Interviewer: The target is PTS sugar transporter subunit IIB from Serratia: MTLCNLADVLLAAFGGAQNVDRLRYCASRIRVSLKEDGRLNRDGIAGLEGIKALLEVPDTHGGVEYQLVVGPGNARPLYQALSESAGRDY

The starting nanobody is: QLQLVESGGGLVQAGGSLRLSCTASGSTASVGWFRQGPGKEREFVAVIFIKTGRPYYVDSVKGRFTISRDNAKNTLYLQMNSLKSEDTAVYYCAADDEDDPDFEYWGKGTRVTVSS

In silico complex, binder last:
């Protein structure tokens, strides 16, 4: 699966680019906040090549931050592909 | 700059146990373990989030590995039970600060070899 295709699949699983409220990353993880958590398709993320885990981490504001574990060196290229596919600056 | 030092690796028979340690020089938001087996990419093993104490594990180690932390010693532990040959890897401690998302700090690794 290409990086562009992975980004498209992930955005769809998050409920579309418009449902993504915040997108950040560190060296090994993509960090995502959603406007409507109910639109998350967890099954659509499970088993995707390059996605080692999906973590659901409580944030400081009572919501949930979703973290895609992708491993070191892989987060920045995927972040860029997600931003490009969404057509947004996060 | 945050420093992470792993220890506790070694040679162990399949079915055996090891406990890895990771000592951090400063405050962390999450601390976890990755491992790199021979000829493989570095893979996620486990992480604990300090504020909540909530751990997460990759499916292949659930029920066998336990991550825990000693807050007084600023030390992260990985208890590895029922070890298998596929657990053979260099184990790396990794940590991040929630306020600095572009940086992740890594230890130099500790080697675990599981013999059949």
């Amino acid at each position: 699966m290409t990086l562009c295709n992975l980004a498209d699949v992930l955005l769809a699983a998050f409920g579309g680019a418009q449902n993504v409220d915040r997108l950040r990353y560190c060296a090994s993880r993509i960090r995502v906040s959603l406007k409507e958590d109910g639109r998350l398709n967890r099954d659509g993320i499970a088993g995707l090549e390059g996605i080692k885990a999906l973590l659901e981490v409580p944030d400081t504001h009572g919501g949930v931050e979703y973290q895609l574990v992708v491993g070191p060196g892989n987060a920045r290229p995927l972040y860029q592909a997600l931003s490009e596919s969404a057509g947004r600056d996060y | 700059q945050l420093q992470l030092v792993e220890s506790g690796g070694g040679l162990v028979q399949a079915g055996g146990s090891l406990r890895l340690s990771c000592t951090a020089s400063g405050s962390t938001a999450s601390v976890g373990w990755f491992r790199q087996g021979p000829g493989k990419e570095r893979e996620f093993v486990a992480v604990i989030f300090i504020k909540t104490g909530r751990p997460y594990y990759v499916d292949s180690v659930k029920g066998r590995f336990t991550i825990s932390r000693d807050n007084a010693k600023n030390t992260l532990y990985l208890q590895m039970n029922s070890l298998k040959s596929e657990d053979t890897a260099v184990y790396y401690c990794a940590a991040d600060d929630e306020d600095d998302p572009d940086f992740e700090y890594w230890g130099k690794g500790t080697r675990v070899t599981v013999s059949s």

Nothing here is measured; every structure and every effect on binding is a computed prediction.

Numbering sequentially along each chain, does the binder mutation F49→V improve binding?

Designer: Yes, a large predicted improvement, and it becomes the current lead. Phenylalanine rests against target L55, V57 and Q67, while valine touches only V57. Binder E41 loses its salt bridge to target K52, but binder V47, T52 and P101 now reach target L55, P58 and R31, respectively. The smaller side chain may let its neighbours settle closer.

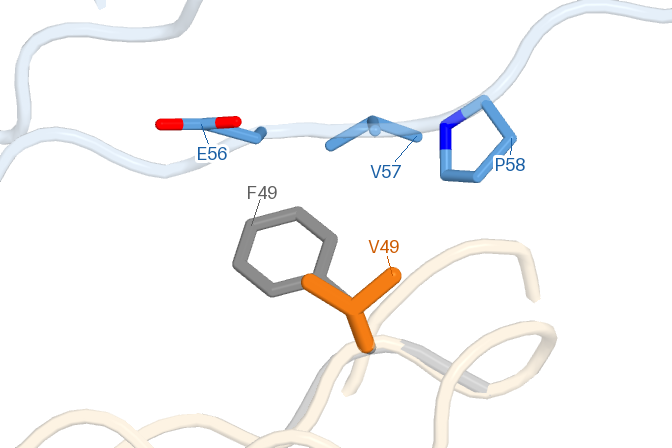
F49→V, with the old binder laid onto the new pose, shows the old side chain in gray, the new in orange and target E56, V57 and P58 in blue. Only one of the repeated predictions is pictured each time, with dashes for its possible hydrogen bonds; the discussion ignores those that don't recur across predictions.

Interviewer: Could K51→A weaken the interaction?

Designer: Yes, it is predicted to, so lysine stays. Alanine still touches target P58, but the backbone hydrogen bond between binder P101 and target R31 disappears, suggesting an indirect cost.

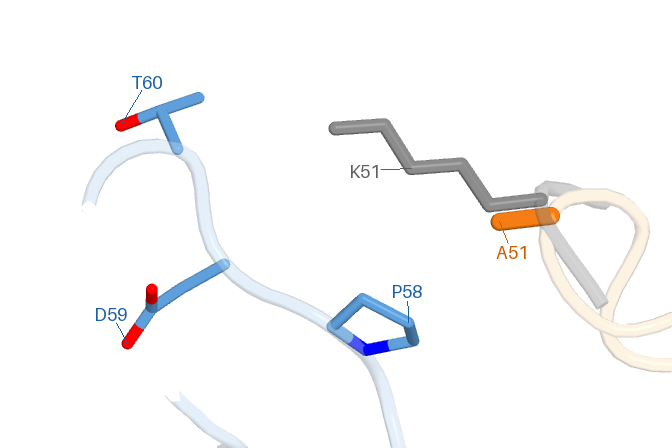
K51→A beside target P58, D59 and T60.

Interviewer: Does Y56→N weaken or strengthen binding?

Designer: It weakens predicted binding greatly. Tyrosine lies against target L55 and hydrogen-bonds to the backbone of E56. Asparagine may be too short to do both, though the variant has no reliable pose to inspect.

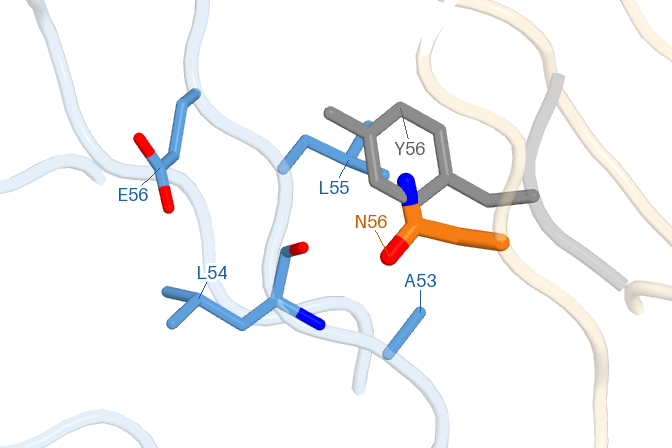
Y56→N beside target A53, L54, L55 and E56.

Interviewer: Does P101→E hurt or help?

Designer: It hurts badly in the prediction. Proline's contacts with target R31 give way to a backbone hydrogen bond with R29. The binder shifts, its S30 losing target R29 and its F34 losing target S28 and P72. A new salt bridge from binder R54 to target E56 apparently cannot compensate.

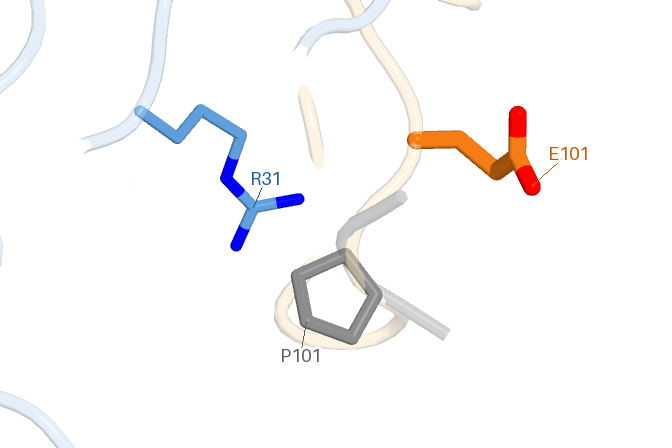
P101→E beside target R31.

Interviewer: Is S30→T an improvement?

Designer: Yes, predicted binding improves, and the mutation joins the current lead. Threonine keeps serine's hydrogen bond to target R29 and also meets V57. Its extra methyl group plausibly adds nonpolar contact without sacrificing the hydroxyl.

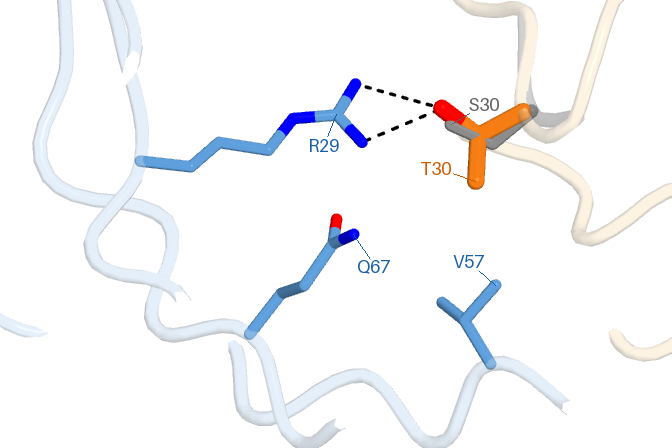
S30→T beside target R29, V57 and Q67.

Interviewer: Could Y56→W weaken the interaction?

Designer: Yes, the computed loss is large. Tryptophan sits against target A53 and L54 instead of L55, and bonds to the backbone of L54 instead of E56. The pose moves, costing binder T30 and F34 some packing. The larger ring seems to fit this strand differently.

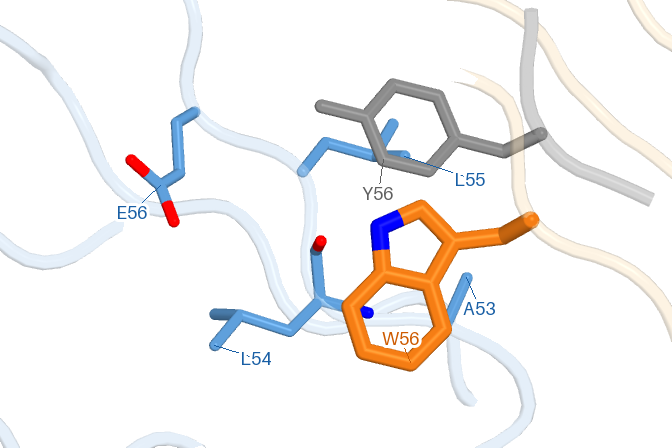
Y56→W beside target A53, L54, L55 and E56.

Interviewer: Does R54→K weaken or strengthen binding?

Designer: Neither; predicted binding is about steady, and the current lead keeps arginine. It only grazes target E56, and lysine makes no lasting contact, so little seems to be at stake.

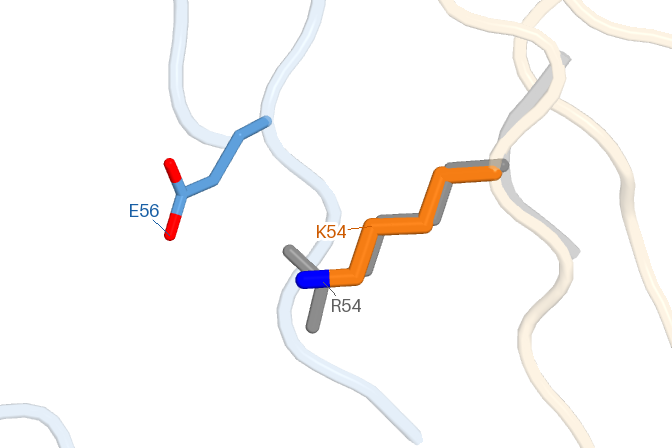
R54→K beside target E56.

Interviewer: Tell me whether V49→I hurts or helps.

Designer: It is predicted to hurt severely. Valine nestles against target V57, whereas isoleucine merely brushes E56, V57 and P58. The binder shifts, and its T30 loses target R29 and V57. Since phenylalanine also fares poorly, I infer that space here is tight.

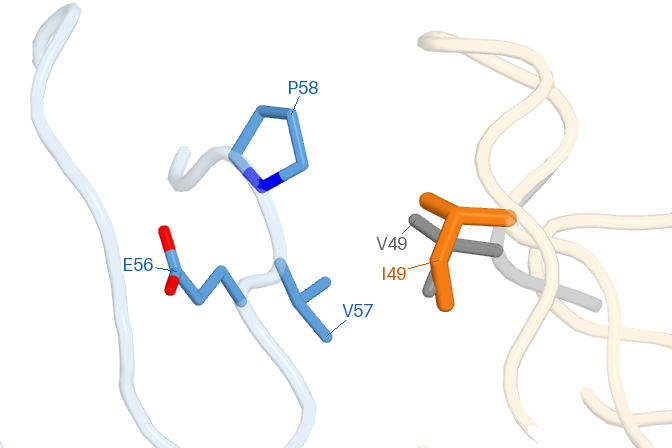
V49→I beside target E56, V57 and P58.

Interviewer: Does D102→I improve binding?

Designer: No, modelled binding is neither better nor worse, so aspartate stays. Its salt bridge with target R24 is replaced by glancing contact with Y25 and C26, which suggests that this charge pair is dispensable.

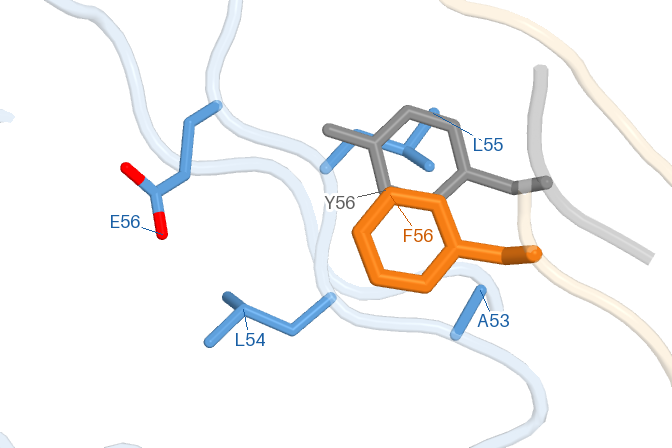
D102→I beside target R24, Y25, C26 and R31.

Interviewer: Could P101→Y weaken the interaction?

Designer: Unlikely; it is expected to stay similar, and the current lead keeps proline. The backbone hydrogen bond moves from target R31 to R29, and tyrosine spreads across R29, R31, V57 and Q67. That broad contact may offset the packing that binder T30 and F34 lose as the pose changes.

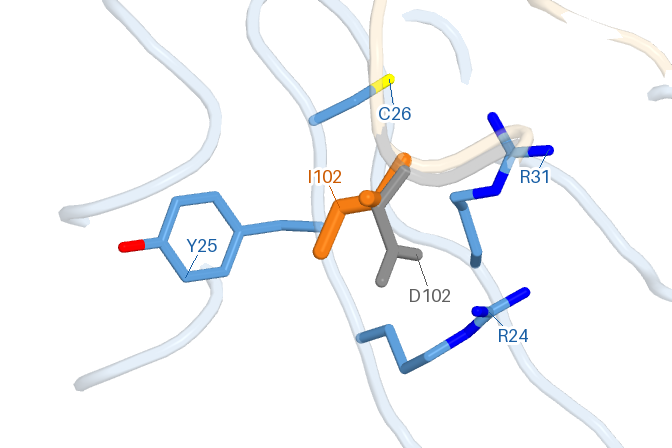
P101→Y, with the old binder laid onto the new pose, beside target R29, R31, V57, E65 and Q67.

Interviewer: Does P101→L weaken or strengthen binding?

Designer: It weakens predicted binding sharply. Leucine touches target R31 but lacks the backbone hydrogen bond. The pose moves and binder T30 and F34 lose packing, as in the previous round, perhaps with too little new contact to repay it.

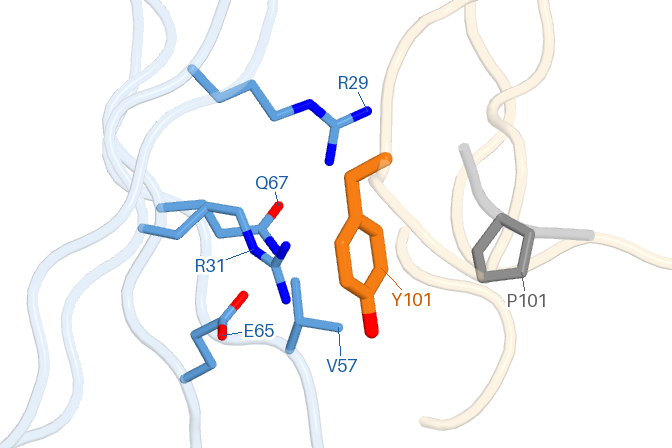
P101→L, with the old binder laid onto the new pose, beside target R31, E65 and Q67.

Interviewer: Does P101→W hurt or help?

Designer: It hurts greatly in the prediction. Proline makes a backbone hydrogen bond with target R31, but the tryptophan variant cannot be placed with confidence. Excess bulk is only a guess.

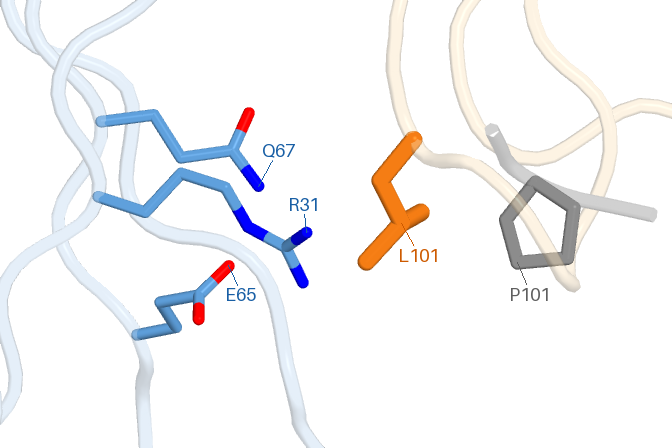
P101→W, with the variant laid onto the earlier pose, beside target residues including C26, R29 and R31.

Interviewer: Does V47→Q represent an improvement?

Designer: No, a large predicted regression. Both side chains lie against target L55, so the contacts don't explain it. Holding a polar amide against leucine may be unfavorable.

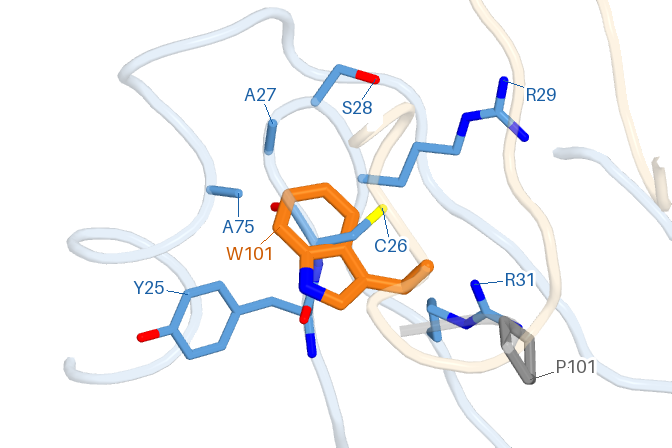
V47→Q beside target R29, L55, Q67 and V69.

Interviewer: Could D96→Q weaken the interaction?

Designer: Unlikely; it is predicted to strengthen it, and it enters the current lead. Aspartate's salt bridge with target R31 gives way to hydrogen bonds with R29 and Q67, plus packing against R29. Binder Y56 gains target L54, although binder T30 loses target V57 and binder P101 trades its hydrogen bond for packing. Glutamine's longer reach and ability to both donate and accept hydrogen bonds may suit this polar patch.

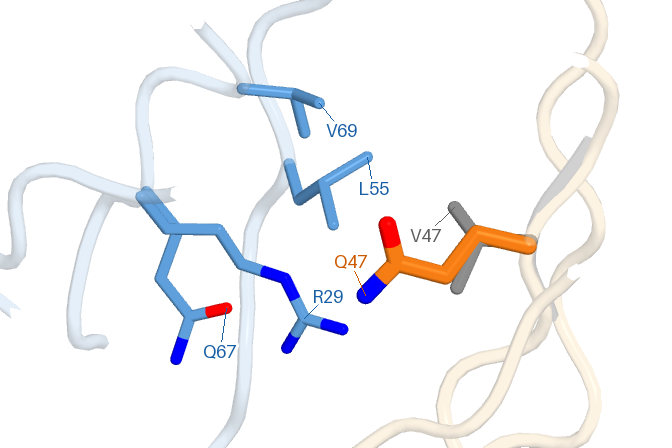
D96→Q beside target C26, R29, R31 and Q67.

Interviewer: Does V47→L weaken or strengthen binding?

Designer: It weakens modelled binding greatly, so valine stays against target L55. Leucine yields no trustworthy pose. Taken with glutamine, this suggests that being nonpolar is not enough and that valine's compact shape matters.

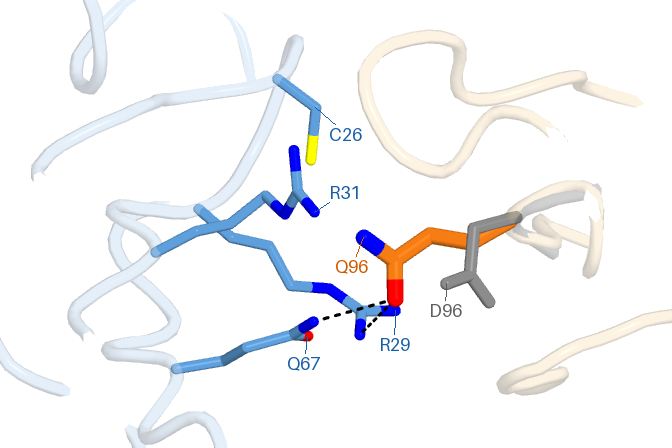
V47→L, with the variant laid onto the earlier pose, beside target R29, L55 and V69.

Interviewer: Which design is best overall?

Designer: F49→V + S30→T + D96→Q, which has a confidently modelled interface and is predicted to bind far better than the start. Its sequence is: QLQLVESGGGLVQAGGSLRLSCTASGSTATVGWFRQGPGKEREFVAVIVIKTGRPYYVDSVKGRFTISRDNAKNTLYLQMNSLKSEDTAVYYCAAQDEDDPDFEYWGKGTRVTVSS

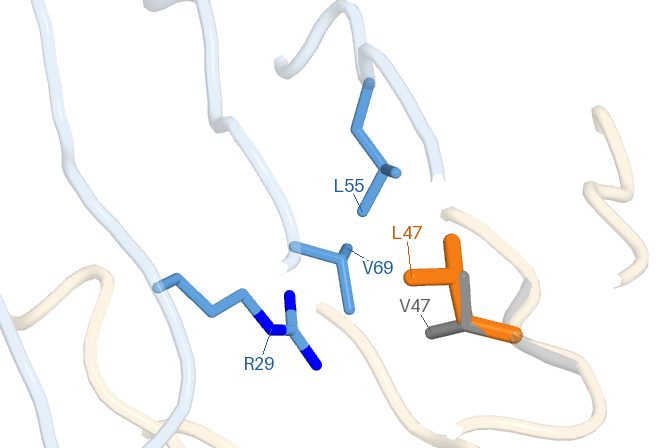
V47→L is shown in close-up on the earlier pose, beside target R29, L55 and V69.



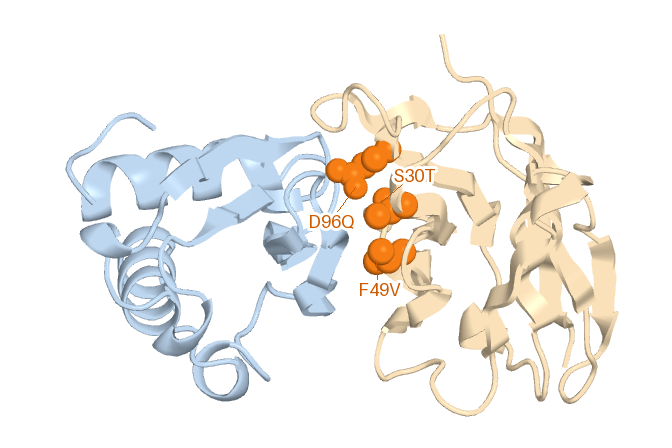
The whole final complex, with the target pale blue, the binder pale orange and the side chains that differ from the start as orange spheres.

Interviewer: What does this target want from a binder?

Designer: The predictions favor compact nonpolar side chains against the target strand carrying L55 and V57, specifically valines at binder positions 47 and 49. Binder position 56 favors tyrosine, apparently for both ring size and hydroxyl, and position 51 favors lysine over alanine.

Around target R29 and Q67, they favor neutral hydrogen-bonding side chains, binder T30 and Q96. Binder E104 adds a salt bridge to target R29, while binder F34, F44 and W106 cover the target's V69 and P72 patch, though these positions are untested.

They disfavor longer side chains at binder 47 and 49, the tested replacements for Y56, and glutamate, leucine or tryptophan at 101, where proline or tyrosine serves. Binder 54 and 102 each tolerate the one change tried, without a predicted gain.